Q: The target is an EVE domain-containing protein from Chloroflexota: MSQRNRQSRSSIGRNFWMFVEAPQNFEITREIDFSLFGMGAKYRRRAERMQPQDRVLFYINGVRKWPASATITSTYFEDNSPLWHPTTRGESFQYRVKLKPDIVLDEEDYIDAMILGPRLDYVKRWAPENWPLAFWDRLHLLPQRDFRLIEGEMERITSRNNRTNKRENPEPRTDDDNDVGMINDEIRNQAETPPSDRSDDDSSTENCSQLE

The starting nanobody is: EVQLVESGGGLVQAGGSLRLFCAASGFISDINYMAWLRQAPGKRREWVAYISRSGITGYADSVRDRFTISRDNAKNTVSLQMNSLKPEDTAIYFCAAYEVIIDRSIGDANIKIHWGQGTQVTVSS

The predicted pose of the binder on its target:
């Protein structure tokens, strides 16, 4: 019984999600150790696509920062227990997945999206002055390369903190991280062939890459 | 086991105020947030307000700006200040404590809810 759960689900169709939360709800998610994420009926079809071993980046809107990465550990389920509160009219949280956190940064080390965001394949179809609108929705399906760029920076920050013992005013940008991912991402921008299902509809927010 | 006892209910005129209290006892260190819910006659139990361990609050639209939830960690109490009461606020008010039980080894999480017995609030017109 237990061994079936450890096999076979890993390689095919692994999705790399970005989960967006308002600052108030992010604090609640942090208080529960990043163990759950909730979404409303608008996202039900995307929730149905979520599988154990899918990867997650958290993004805090408003302040535009990536604080953590995680792995999905369940299919979606319905739970009306109040946990998060609506930040926009009609927002709800009854469709949920369970998570295991992988990297959790301290607040002073949260990655500023204004630094890495312009380099992502996910935003390269937006006009340069509008790219932050790419993150307006609660759920995004990221190219694997974008996910690995951001999580790679999280790994570098974590490794640096361990070497320096403490957080004695480390700078968010380190001397190692800037060159590798950003340059390579610009090259990919021209090819731009993630899964054909990616939502290329620009501003309207929908990334129903697989709704049909 | 967490035990919750509500108090402070009663009869009040429309436009008046009441303050409800919920005293928690037992092993409360694992409680992630506390909430007030209410059940009017013939209605389903509905959310009113909650407060997280760190003090983040949320309110139902029907009570926003009239009700205030607060937490006193020294006394292990949660209170609900209810101002500008209306007849439609008449209900049994329940305190609830929510524990998120996490198993990090397998990435599992479940919510356990501890309920108080309820206290009646009646708002006469």
């Amino acid at each position: 019984m237990s061994q079936r759960n450890r096999q076979s689900r890993s390689s095919i169709g692994r999705n790399f999600w970005m989960f967006v939360e308002a600052p108030q709800n992010f604090e609640i998610t942090r208080e529960i150790d990043f163990s759950l994420f909730g979404m409303g009926a608008k996202y039900r079809r995307r929730a149905e696509r979520m599988q154990p071993q899918d990867r997650v980046l958290f993004y805090i809107n408003g302040v535009r920062k990536w604080p953590a990465s995680a792995t999905i550990t369940s299919t979606y389920f319905e739970d009306n227990s109040p946990l998060w509160h609506p930040t926009t009219r009609g927002e709800s949280f009854q469709y949920r997945v369970k998570l295991k956190p992988d990297i959790v940064l301290d607040e002073e080390d949260y990655i500023d999206a204004m630094i890495l965001g312009p380099r992502l394949d996910y935003v390269k179809r937006w006009a340069p002055e509008n790219w932050p609108l790419a993150f307006w929705d609660r759920l995004h399906l990221l190219p694997q390369r974008d996910f690995r760029l951001i999580e790679g920076e999280m790994e570098r920050i974590t490794s640096r903190n361990n070497r320096t013992n403490k957080r004695e005013n480390p700078e968010p940008r380190t001397d190692d991280d800037n060159d590798v991912g950003m340059i390579n991402d610009e090259i990919r921008n021209q090819a731009e062939t993630p899964p054909s299902d990616r939502s290329d509809d620009d501003s309207s927010t929908e990334n129903c890459s697989q709704l049909e | 086991e967490v035990q919750l006892v509500e108090s402070g209910g009663g009869l009040v005129q429309a436009g008046g105020s009441l303050r409800l209290f919920c005293a928690a006892s037992g092993f409360i260190s694992d409680i992630n947030y506390m909430a007030w819910l209410r059940q009017a006659p013939g209605k389903r139990r509905e959310w009113v307000a909650y407060i997280s361990r760190s003090g983040i609050t949320g309110y139902a639209d029907s009570v926003r700006d009239r009700f205030t939830i607060s937490r006193d960690n020294a006394k292990n109490t949660v209170s609900l200040q209810m101002n500008s009461l209306k007849p439609e606020d008449t209900a049994i008010y329940f305190c609830a404590a929510y524990e998120v039980i996490i198993d990090r080894s397998i990435g599992d999480a479940n919510i356990k809810i501890h309920w108080g017995q309820g206290t009646q609030v009646t708002v006469s017109s």

How does it sit, numbering each chain sequentially?

A: CDR1 and CDR2 meet the target's Glu27–Ile32 helical stretch and Pro82–His85 loop, while CDR3 reaches target Asp33, Leu36 and Lys98. All structures and effects are computed, not measured, and come from comparing modelled interfaces. Each nanobody variant is judged against the baseline, the best design so far, and its mutations carry forward only if it does better.

Q: What do p.Tyr33Gln, p.Ser54Lys and p.Ala109Tyr do?

A: They are expected to hurt. The nanobody settles elsewhere: its residue 33 leaves target Pro82 and Leu83 for Trp126, residue 54 leaves Glu31 for Glu129, and residue 109 leaves Ser35, Leu36 and Lys98 for Trp136.

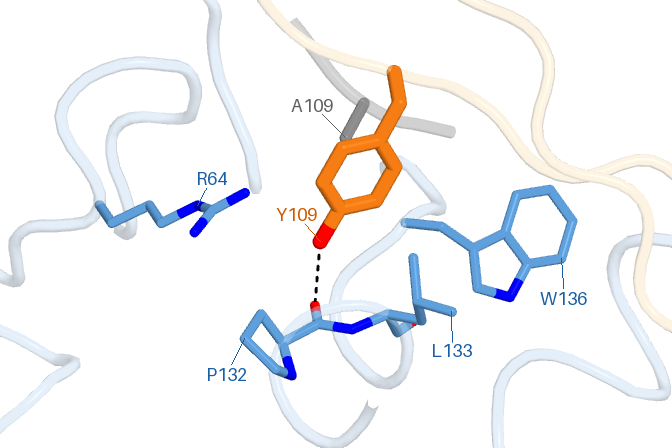
Mutation p.Ala109Tyr is shown, old side chain gray and new orange, with target Pro132, Leu133 and Trp136 in blue. Each close-up shows one of several predicted models, with close polar atoms joined by dashes; some don't hold up in repeat predictions, and the text doesn't count them.

Q: And p.Tyr98Lys, p.Ile102Asp and p.Gly107Ser, in CDR3?

A: Predicted binding is greatly reduced. In the baseline, Tyr98 rests on target Pro82, Ile102 on target Ile32, and Gly107's backbone hydrogen-bonds to target Thr73. No reliable pose emerges, perhaps because charges suit those nonpolar contacts poorly.

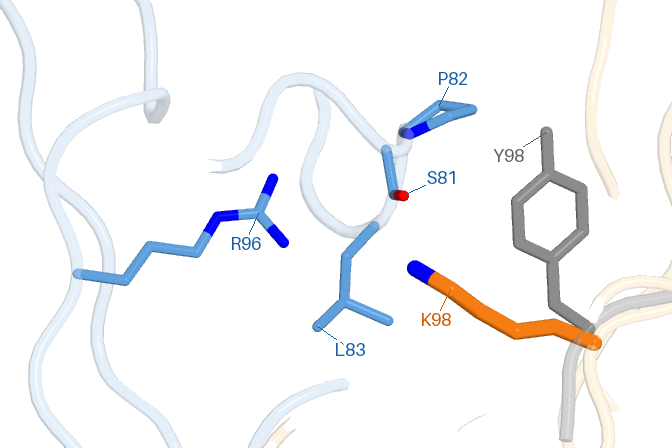
Mutation p.Tyr98Lys appears with target Ser81, Pro82 and Leu83.

Q: What about p.Asn32Tyr, p.Val100Ala and p.Ile102Phe?

A: The predicted effect is strongly negative. All three original residues lie at or near target Ile32. Reshaping them may spoil the fit around it, though the variant's placement is too uncertain to tell.

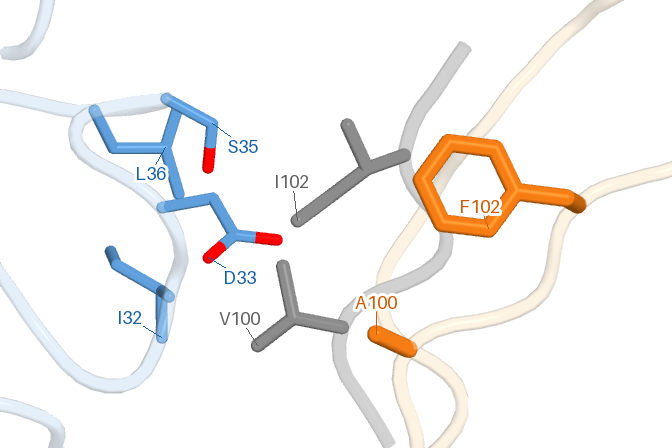
Mutations p.Ile102Phe and p.Val100Ala appear with target Ile32, Asp33 and Ser35.

Q: How do p.Tyr98Phe, p.Asp108Gly and p.Ile111Val fare?

A: Predicted binding is improved, making this the baseline. In a shifted pose, Phe98 touches target Ser81 as well as Pro82, while Val111 keeps target Ser81 but loses Leu36. Gly108 trades a salt bridge with target Lys98 for a backbone hydrogen bond to Leu99, which glycine's flexibility may allow.

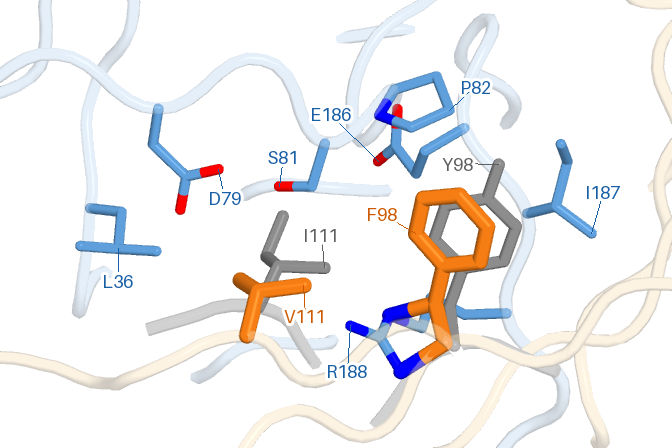
Mutations p.Ile111Val and p.Tyr98Phe are drawn with target Leu36, Ser81 and Pro82.

Q: What of p.Asp30Arg with p.Arg104Ser?

A: The pair is predicted to be damaging. CDR1 position 30 makes no lasting contact either way, so the likelier cause is losing the salt bridge between CDR3's Arg104 and target Asp33.

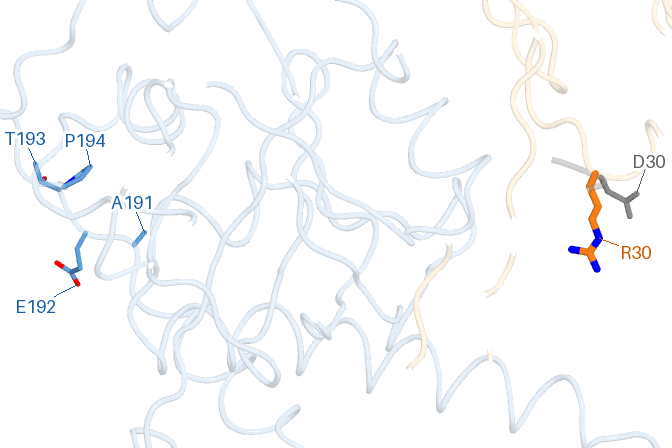
Mutation p.Asp30Arg appears with target Glu192 and Thr193.

Q: And p.Phe98Glu with p.Ile106Met?

A: They are expected to hurt badly, and the pose is unreliable. Baseline Ile106 only grazes the target, whereas Phe98 lies against target Ser81 and Pro82, where a carboxylate probably replaces a ring poorly.

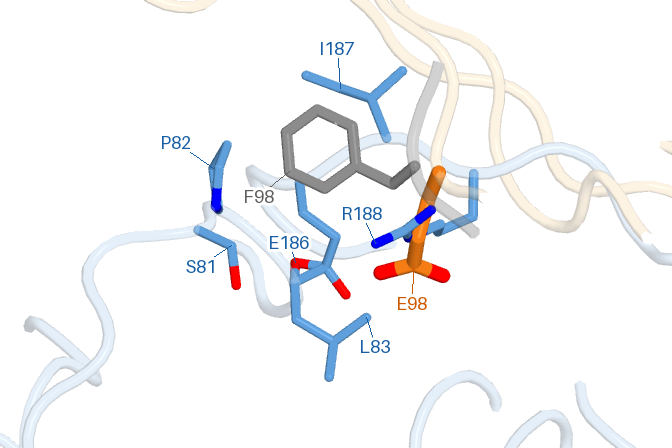
Mutation p.Phe98Glu is shown with target Ser81 and Pro82.

Q: What happens with p.Phe98Tyr and p.Gly107Ala?

A: Predicted binding is sharply reduced, with no dependable pose. Tyr98 could sit on target Pro82 in the starting design, which casts suspicion on replacing Gly107. That glycine only brushes target Thr73, Leu99 and Lys100, but CDR3 may need its flexibility.

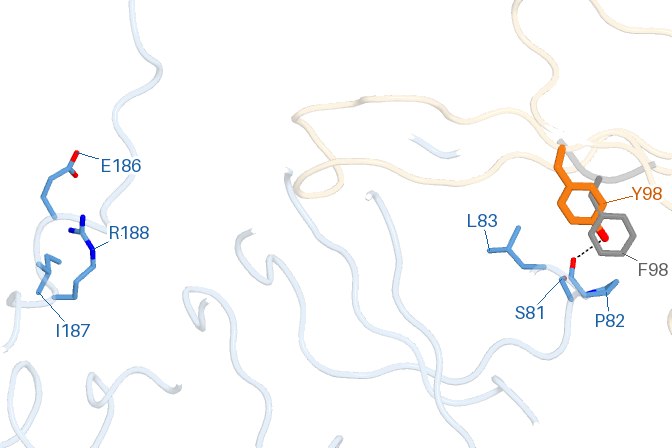
Mutation p.Phe98Tyr appears with target Ser81, Pro82 and Leu83.

Q: How about p.Thr57Leu, p.Gly107Val and p.Val111Asp?

A: This is predicted to be very damaging, and the nanobody cannot be placed reliably. Its Thr57 has no stable contact to lose. Replacing Gly107 may contribute, as may putting a charge where Val111 meets target Ser81.

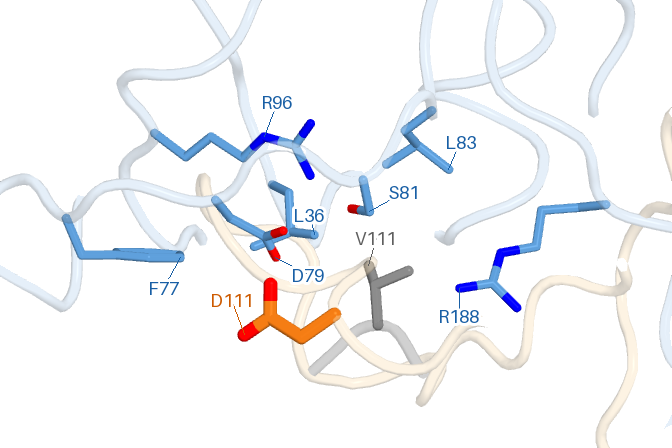
Mutation p.Val111Asp is drawn with target Leu36, Asp79 and Ser81.

Q: And p.Ala35Trp, p.Arg53Gln and p.Ile56Val?

A: The predicted effect is negative. CDR1's Trp35 gains contact with target Pro82 and Leu83, while CDR2's Gln53 and Val56 merely skim target Glu31. The pose shifts and nanobody Ile31 leaves target Ile32, but the contacts offer no clear explanation.

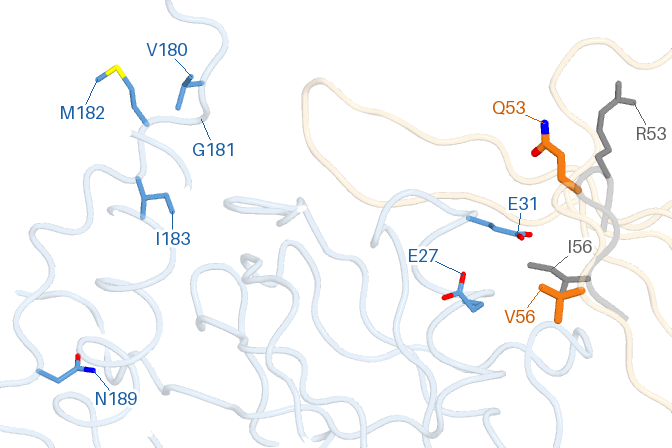
Mutations p.Ile56Val and p.Arg53Gln appear with target Glu27 and Glu31.

Q: What do p.Tyr33Gln and p.Gly58Tyr do together?

A: They are expected to help, and both enter the baseline. CDR1 residue 33 leaves target Ile28 and Glu31 to lie against Leu83 and hydrogen-bond to its backbone. In CDR2, Tyr58 covers target His85 and Pro86, ring-shaped partners that plausibly suit an aromatic, where glycine has no lasting contact. Either mutation could be responsible.

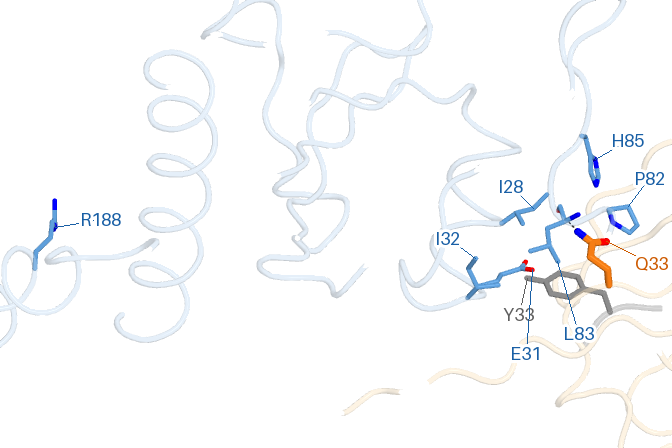
Mutation p.Tyr33Gln is shown with target Ile28, Glu31 and Leu83.

Q: What about p.Ser52Lys and p.Ile56Asn, in CDR2?

A: Predicted binding is much reduced, leaving no trustworthy pose. Baseline Ser52 sits close to target Ile28 and Glu31, where lysine may be too long. Asparagine may also fail to match Ile56's packing against target Gln24, Glu27 and His85.

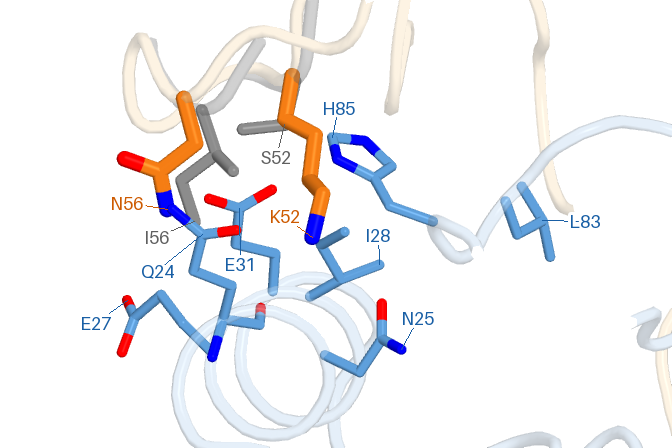
Mutations p.Ser52Lys and p.Ile56Asn appear with target Glu27, Ile28 and His85.

Q: And p.Asn32Asp, p.Tyr58Phe and p.Arg104Ser?

A: These are expected to hurt. Asp32 loosens contact with target Ile32, Phe58 keeps target His85 but swaps Pro86 for Gln24 and Ile28, and Ser104 loses the salt bridge to target Asp33. A more negative nanobody may suit the acidic Glu31 and Asp33 patch less well.

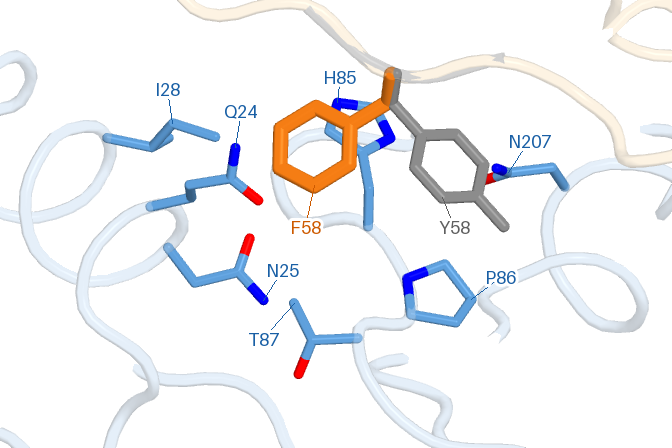
Mutation p.Tyr58Phe is drawn with target Gln24, His85 and Pro86.

Q: How do p.Asn32Trp, p.Arg104Asn and p.Gly108Thr fare?

A: Their predicted effect is severely negative. The original residues contact target Ile32, Asp33 and Leu99, respectively. Added bulk, lost charge or a stiffer loop could each matter, but the new contacts are uncertain.

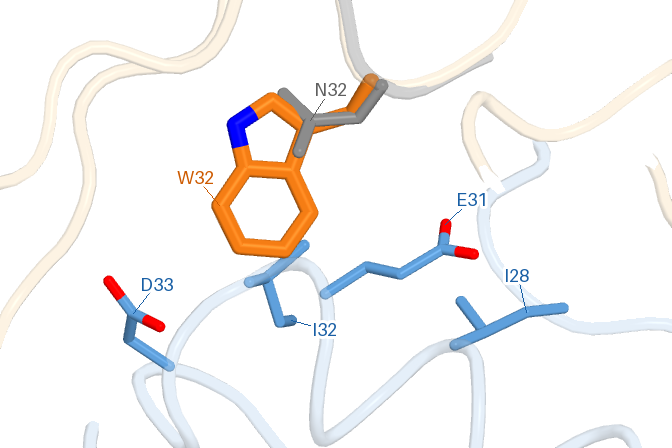
Mutation p.Asn32Trp appears with target Glu31, Ile32 and Asp33.

Q: What of p.Gln33Phe, p.Arg104Ser and p.Asn110Asp?

A: Predicted binding is reduced. Phe33 nestles against target Ile28, Ile32 and Leu83, and Asp110 turns a hydrogen bond with target Lys98 into a salt bridge. Apparently these do not offset losses that include the hydrogen bond to target Leu83 and the bridge to Asp33.

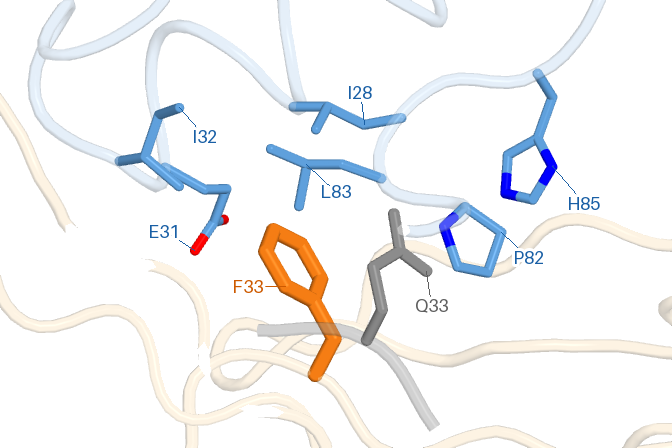
Mutation p.Gln33Phe is shown with target Ile28, Ile32 and Leu83.

Q: And p.Ile106Glu with p.Val111Ala?

A: The pair is predicted to be highly damaging. CDR3 residue 106 still only grazes target Thr73 and Lys100. Ala111 loses valine's packing against target Ser81 and Leu83, its backbone instead hydrogen-bonding to target Ser204. Alanine may be too small here.

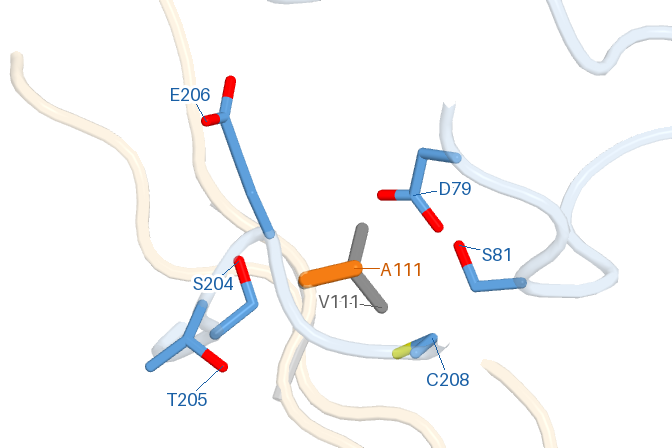
Mutation p.Val111Ala appears with target Ser81 and Ser204.

Q: What about p.Thr57Ala, p.Phe98Ile and p.Gly108Asn?

A: They are predicted to be advantageous, giving a new baseline. Residue 57 still only brushes target His85, and Ile98 keeps target Pro82 but loses Ser81. Asn108 exchanges the backbone bond with target Leu99 for a hydrogen bond to Lys98. As the pose shifts, Gly107 regains target Thr73 and Ala109 regains target Ser35, though Val111 leaves target Ser81. No single mutation can be credited.

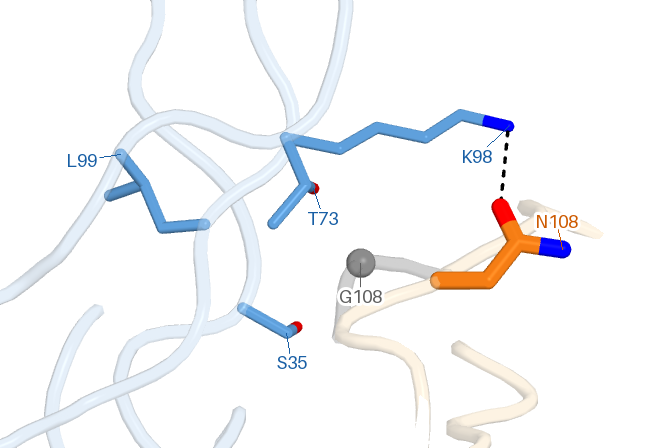
Mutation p.Gly108Asn is drawn with target Thr73, Lys98 and Leu99.

Q: Which design is best overall?

A: That one, with predicted binding greatly improved over the start and a confidently modelled interface. It carries p.Tyr33Gln, p.Thr57Ala, p.Gly58Tyr, p.Tyr98Ile, p.Asp108Asn and p.Ile111Val: EVQLVESGGGLVQAGGSLRLFCAASGFISDINQMAWLRQAPGKRREWVAYISRSGIAYYADSVRDRFTISRDNAKNTVSLQMNSLKPEDTAIYFCAAIEVIIDRSIGNANVKIHWGQGTQVTVSS

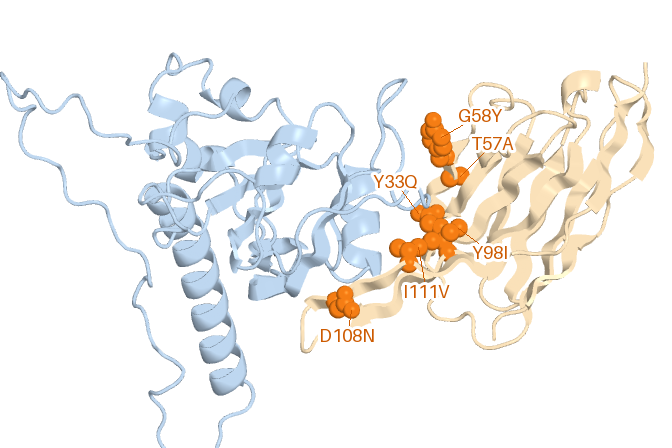
The final complex shows the target in pale blue, the nanobody in pale orange, and side chains differing from the start as orange spheres.

Q: What does this target want from a binder?

A: The predictions favor covering three patches, although grouped mutations leave individual roles inferred. At the target's Pro82–Pro86 loop, they favor nonpolar Ile98, aromatic Tyr50 and Tyr58, and Gln33 bonding to the backbone. Along the target helix and Asp33, they favor aliphatic Ile56, Val100 and Ile102, hydrogen-bonding Asn32 and Ser54, and positive Arg104. Around target Thr73 and Lys98, they favor small Gly107 and Ala109 with polar Asn108 and Asn110.

They disfavor variants that put charge at nanobody positions 98, 102 or 111, add bulk at 32, 52 or 107, shrink 111 to alanine, or remove Arg104.